# Side-chain replacements in a minibinder against a Shinella RelE family toxin

The target was a RelE family toxin from a type II toxin-antitoxin system of Shinella sp., possibly a single domain of the protein.

Target sequence: MKKVIYSKHVLKAFNQMPADDVRRIRSKFLQYASDPASMANNVKRLQGLEYYRLRVGDWRAIFREDGLIVDVIKVARRDTIYKGIPE

Starting minibinder, 93 residues: QSVEEIAKAALKNLSKKKQKKFYNEIMDIKKKKASKAAFEKLYKKIVAAAIAQAAAEDGDGGDEAEDKVEDTAQSLLIVYNMIYDGEDYYYYQ

Co-folded model of the target and the binder:
């Protein structure tokens, strides 16, 4: 099972989110790390990149991975992409 | 992957004219070390262009159109992170 790592920006974003949403996102990443196939409908590769997007409700998490880690680099609510760059 | 490669991928769903225009603007921001606000202004222009392109191709913006806009936006967030957060560090859970 790969380790899930969250960037400093993601940890800061988690502190500003509802606790239930944070728990759901963390749980879905653990599920992905244990059984990627079970998350196939929620994970897409970004076009032309070696980065992926995980969908959890209205949230989108951008991550990359290798053989050892799942590296989560951004989390934002879906609708905020139209309003500007989320912190 | 490099900032250049990711920027090109982010723009791939736009017309070639807009790909060239916006790519040059992104590289200019990087070269001049422009502010985060300058990048955010450009980000909004590019996302607006992606929305317009997707609507023209599908007519009303179905699931595939939304995915293309999200791909553009999320790829630009990676570019933003690479330009402004060059000292990335990670915490184990």
């Amino acid at each position: 099972m790969k380790k899930v790592i969250y960037s400093k920006h993601v940890l800061k974003a988690f502190n500003q989110m509802p606790a239930d949403d944070v728990r759901r996102i963390r749980s879905k990443f653990l599920q992905y790390a244990s059984d990627p196939a079970s998350m196939a409908n929620n994970v897409k590769r970004l076009q032309g990149l070696e980065y992926y997007r995980l969908r959890v409700g209205d949230w989108r998490a951008i991550f990359r991975e290798d053989g050892l880690i799942v590296d989560v680099i951004k989390v934002a609510r879906r609708d905020t992409i139209y309003k500007g760059i989320p912190e | 992957q490099s900032v250049e490669e990711i920027a090109k991928a982010a723009l791939k769903n736009l017309s070639k004219k807009k790909q060239k225009k916006f790519y040059n603007e992104i590289m200019d921001i990087k070269k001049k070390k422009a502010s985060k606000a300058a990048f955010e202004k450009l980000y909004k222009k590019i996302v607006a262009a992606a929305i317009a392109q997707a609507a023209a191709e599908d007519g009303d913006g179905g699931d595939e159109a939304e995915d293309k806009v999200e791909d553009t936006a999320q790829s630009l967030l990676i570019v933003y992170n690479m330009i402004y957060d060059g000292e990335d560090y990670y915490y184990y859970q």

The site spanned the target's L46–Y51 loop, a strand surface bearing K44, R53, R60 and I62, and the C-terminal stretch from R78 to P86. The binder laid helix 4 across the strands, with helix 1 beside the loop and helix 3 against the C-terminal stretch. All structures and binding effects described here were computed, and none was measured.

Each trial was compared with the parent sequence, meaning the best design up to that point.

## Trial 1

Carrying E66Q/A73Y/Y91F, the complex was predicted to be less stable than with the parent sequence. In the parent, binder E66 formed a salt bridge with target R78, binder A73 rested against target I81, and binder Y91 met target K8 and L11. The variant could not be placed reliably. Losing the charge or crowding the alanine's site could have hurt, but the effects were inseparable.

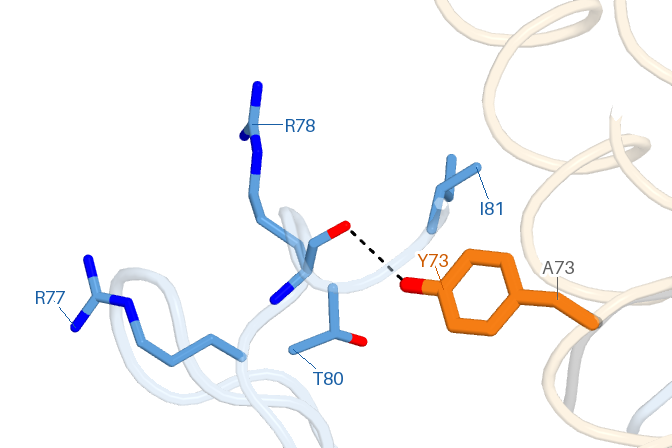
A73Y near target R78, T80 and I81, with the old side chain gray, the new one orange and target residues blue, as in all close-ups. Each close-up shows one of several predicted models, with close polar atoms joined by dashes; the text goes by what most predictions agree on, which may be fewer bonds.

## Trial 2

In the computational screen, K44G/D85N was predicted to weaken binding. Glycine removed binder K44's contact with target G84, which binder E40 also lost. Binder N85 still lay against target H9 but lacked the aspartate's hydrogen bond. Either loss may have mattered, as may glycine's tendency to loosen a helix.

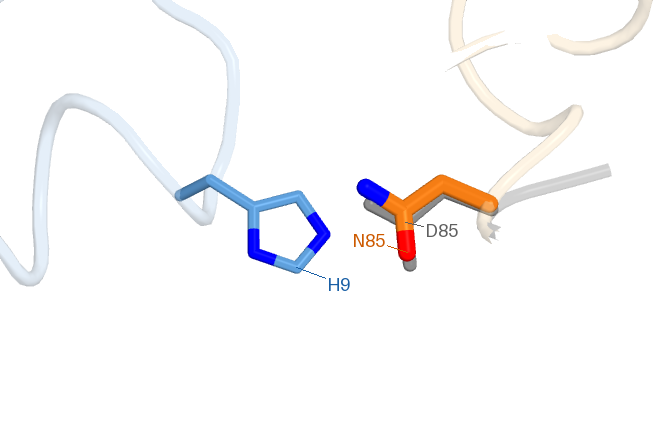
D85N beside target H9.

## Trial 3

The predicted consequence of E70R/D71V/Y91F was greatly weakened binding. Binder E70 had formed salt bridges with target R53 and R60, while binder D71 grazed the target's loop. The variant had no dependable pose to inspect. An arginine facing two target arginines was the likeliest problem, although it was not tested alone.

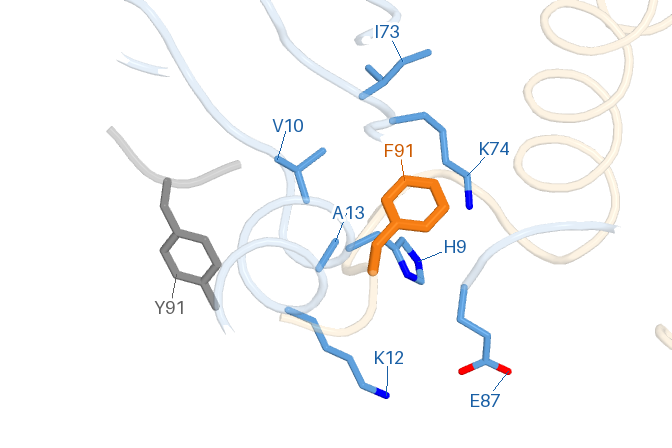
Y91F, with the variant laid onto the earlier pose, near target H9, V10, I73 and K74.

## Trial 4

For the A9K variant, modelled binding was weaker than that of the parent sequence. Lysine in helix 1 touched target G48 and L49, just as alanine had, and distant binder Y91 lost target K8. The contacts did not explain the decline, though a long, charged side chain may have fitted poorly against this nonpolar part of the loop.

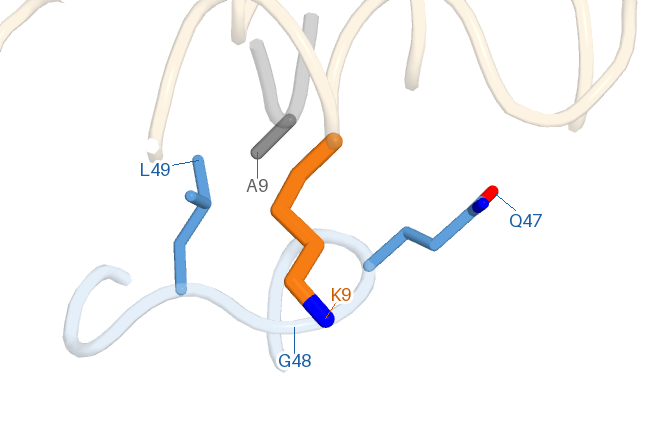
A9K beside target Q47, G48 and L49.

## Trial 5

With N81L, interaction with the target was expected to be strongly favoured. The asparagine in helix 4 had only brushed target H9, whereas leucine lightly touched both H9 and I73. Binder D67 also gained a salt bridge with target R55, and binder Y91 lost target K8. Such modest changes hardly accounted for the gain, but leucine plausibly suited the nonpolar I73 and steadied the helix. N81L was carried forward.

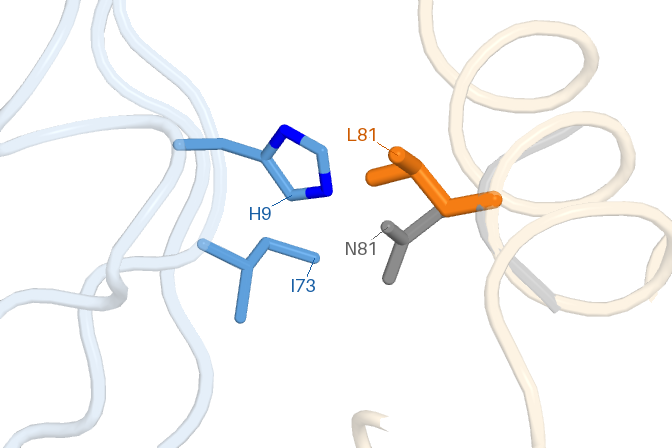
N81L near target H9 and I73.

## Trial 6

Scored against the parent sequence, D71L/Y80F/L81S was judged far worse in predicted binding. Binder position 71 exchanged a salt bridge with target R53 for contact with L46, and binder D67 and E70 lost their bridges to R53 too. Binder F80 kept the tyrosine's contact with target I85, while binder S81 left target H9 and I73 and merely grazed K74. Both the lost charge pairing and the return to a polar residue at 81 were plausible causes.

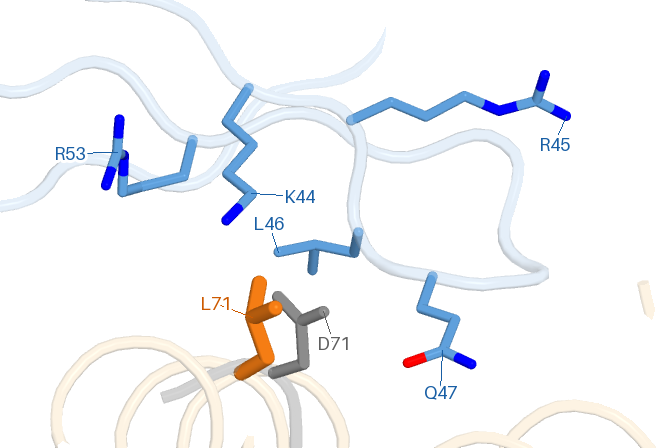
D71L among target K44, L46, Q47 and R53.

## Trial 7

Carrying Q74L/S75P, the modelled complex appeared more stable than with the parent sequence. At binder position 74, leucine gave up a hydrogen bond to target R53 but lay against its side chain, kept L46 and I62, and reached I81. Proline at 75 settled against target L46 and L49, which serine had only skimmed. Binder E66 gained salt bridges with target R55 and R60, while binder D71 lost its bridge to R53. Better nonpolar coverage probably outweighed any strain from a proline in helix 4, and both replacements were kept.

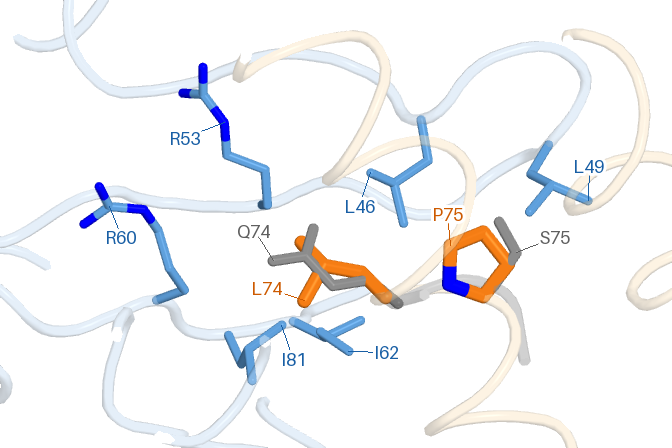
Q74L/S75P against target L46, L49, R53, I62 and I81.

## Trial 8

The screen predicted that E40D/E66D would leave binding essentially unchanged. Binder D40, in helix 3, hydrogen-bonded to the backbone of target I85, where glutamate had simply rested against that residue. The shorter D66 lost target R55 and R60, but kept the R78 salt bridge and added a hydrogen bond to Y82. These exchanges seemed to balance, and the parent stayed.

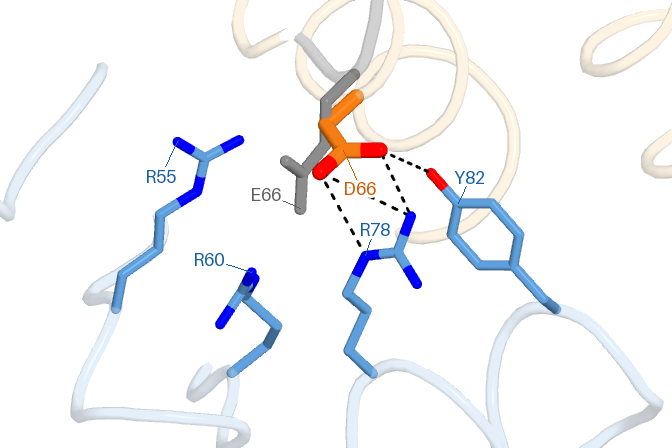
E66D among target R55, R60, R78 and Y82.

## Trial 9

The computed consequence of Y91H was preserved binding. Neither tyrosine nor histidine in the binder's tail made lasting contact with the target, which probably explained the indifference. The replacement was not retained.

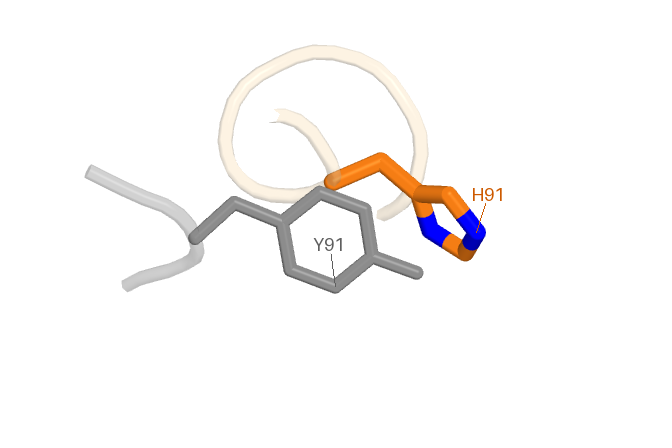
Y91H, with the old binder laid onto the new pose and no target residue close enough to draw.

## Trial 10

For I6W/E66D, predicted binding was on par with that of the parent sequence. Tryptophan extended binder position 6 from target L49 to Y51 and I73, while binder Q1 lost contacts with the target's loop. Binder D66 again traded target R55 and R60 for Y82, keeping R78. The larger ring brought no net advantage, and the parent stayed.

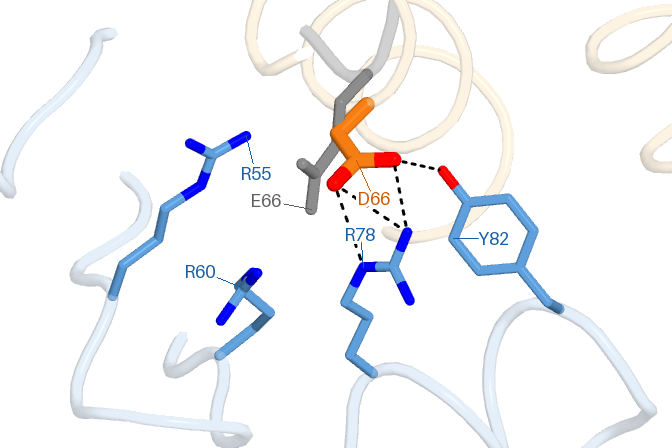
E66D with target R55, R60, R78 and Y82.

## Trial 11

With I6V/E40D/E66D, the interaction was expected to be largely unaffected. Binder V6 still reached target L49, and the two aspartates behaved as in trial 8. Position 6 thus seemed to accept nonpolar side chains of quite different sizes. None of these replacements was kept.

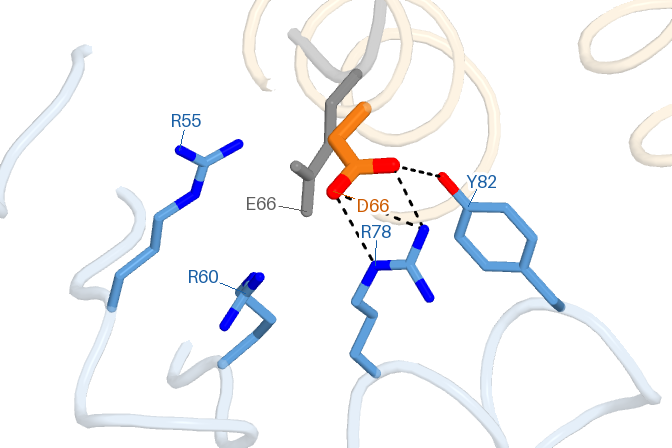
E66D near target R55, R60, R78 and Y82.

## Trial 12

The V3I/E40D/Y91H variant was judged equivalent to the parent sequence in predicted binding. Binder position 3 made no persistent target contact with either side chain, and H91 only brushed target I5. Binder D40 again found the backbone of target I85. With so little changed at these positions, the tie was unsurprising, and the parent stayed.

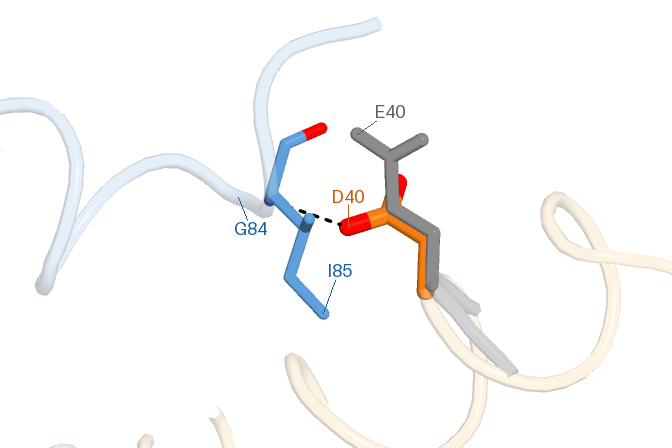
E40D beside target G84 and I85.

## Trial 13

Carrying K12M/I51R/L74Q, the complex was predicted to be much less stable than with the parent sequence. Binder M12 made fuller contact with target Q47 than lysine had, but binder R51 largely lost the isoleucine's hold on target Y82. Glutamine at 74 no longer reached target I81, and binder E66 lost its bridges to target R55 and R60. This undid several gains of trial 7 and suggested that L74 mattered, although the other replacements could have contributed.

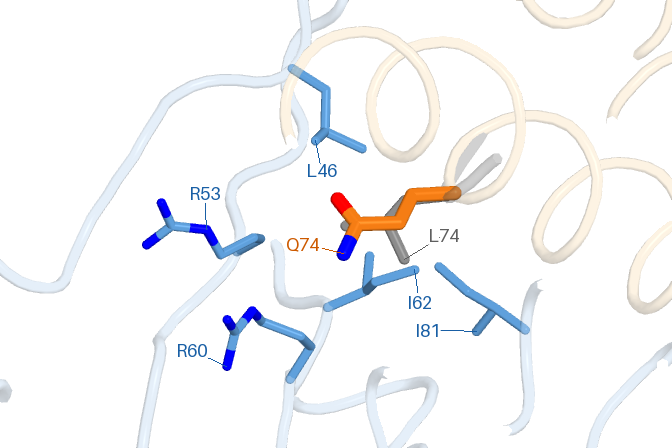
L74Q among target L46, R53, R60, I62 and I81.

## Trial 14

In the screen, E40D/I51K/D85E was predicted to have little effect on binding. Binder K51 preserved contact with target Y82, perhaps through its aliphatic stem, so a positive charge was tolerable there. Binder E85 touched target H9 as lightly as aspartate had, and D40 made its usual backbone hydrogen bond. Binder E66 and D67 lost their bridges to target R55 without evident cost. The parent stayed.

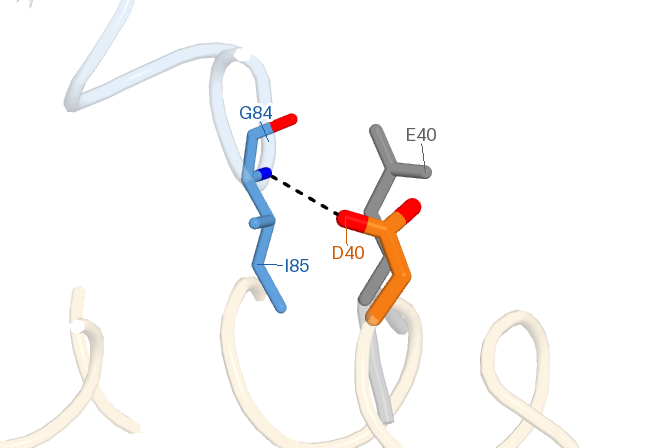
E40D near target G84 and I85.

## Trial 15

E40D alone had the predicted consequence of preserving binding. The hydrogen bond to the backbone of target I85 replaced the glutamate's contact, and binder E66 lost its bridge to target R55. Either acid evidently served at position 40, and glutamate was retained.

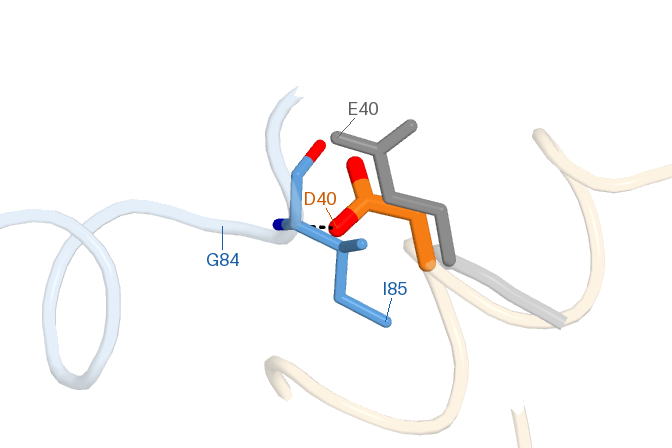
E40D with target G84 and I85.

## Trial 16

For K12I/P75I/Y91H, modelled binding was stronger than that of the parent sequence. Binder I12 leaned on target Q47, which lysine had only grazed. Binder I75 kept the proline's contacts with target L46 and L49 and added Q47, while H91 brushed target Y6 and S7. Binder D71 gained a hydrogen bond to Q47 as binder N13 lost one.

Since Y91H alone had been neutral, the isoleucines probably supplied the gain by enclosing the target's loop, perhaps helped by removing proline from the helix. All three replacements were carried forward.

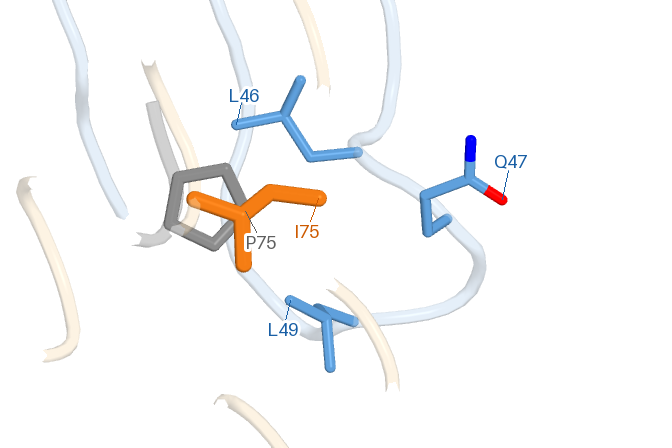
P75I against target L46, Q47 and L49.

## Trial 17

With I75A/I78M/H91Y, the interaction was expected to be disfavoured. Binder A75 kept only target L49, losing L46 and Q47, and binder D71 lost its hydrogen bond to Q47. Binder M78 retained target Y51 and I62 and added I73, while Y91 had no lasting contact. The reduced coverage at 75 was the simplest explanation, though the methionine could not be excluded.

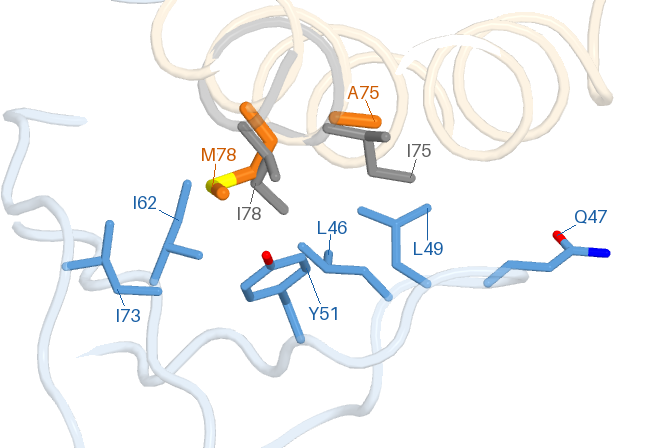
I78M and I75A beside target L46, Q47, L49, Y51, I62 and I73.

## Trial 18

Scored against the parent sequence, E40D/K44I/D71E was judged about equal in predicted binding. Binder D40 kept the hydrogen bond to the backbone of target I85 that glutamate now also made. Binder I44 preserved contact with target G84, unlike the earlier glycine. Binder E71 lost the aspartate's salt bridge with target K44 but lay against Q47 and hydrogen-bonded to its backbone. The changes appeared to compensate, and the parent stayed.

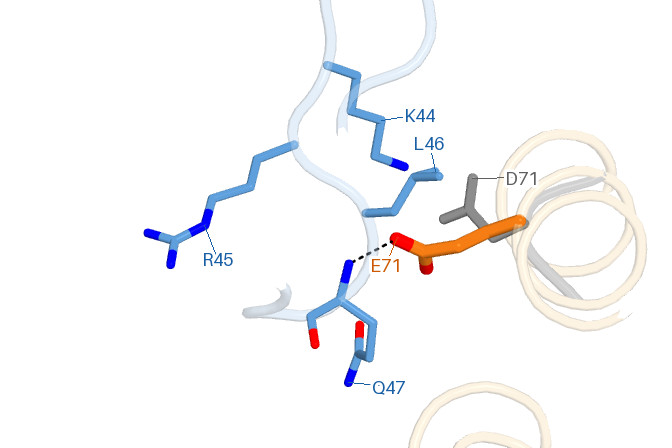
D71E among target K44, R45, L46 and Q47.

## The best design

The best design came from trial 16 and differed from the start by K12I/Q74L/S75I/N81L/Y91H. It was predicted to bind far better than the starting design, with a confidently modelled interface.

Final sequence: QSVEEIAKAALINLSKKKQKKFYNEIMDIKKKKASKAAFEKLYKKIVAAAIAQAAAEDGDGGDEAEDKVEDTALILLIVYLMIYDGEDYYHYQ

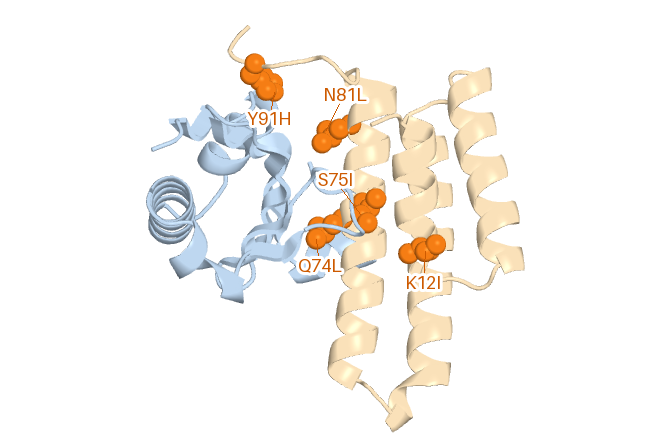
The final complex, with the target pale blue, the binder pale orange and the side chains that differ from the start as orange spheres.

## What this target wanted from a binder

Above all, the predictions favoured a nonpolar face on helix 4. Binder L81, beside target I73 and K74, gave the only gain traced to a single replacement. Binder L74 covered target R53, I62 and I81, and binder I75 covered the loop at L46, Q47 and L49, with I12 alongside Q47. Binder L77, Y80, F39 and Y43 surrounded target I85, and binder I78 met target Y51 and I62, although most of these were never varied.

Around that core, the predictions favoured acids facing the target's basic residues, notably binder E70 opposite R60 and an acid at 71 near target K44 and Q47. Either aspartate or glutamate served at binder positions 40, 66, 71 and 85, and positions 3, 6 and 91 tolerated the substitutions seen in neutral variants.

Lysine at binder position 9 was disfavoured on its own. The other warnings came from combined replacements and were less certain: polar residues at 74 or 81, alanine at 75, a bulky ring at 73, glycine at 44, and removal or reversal of the negative charges along helix 4.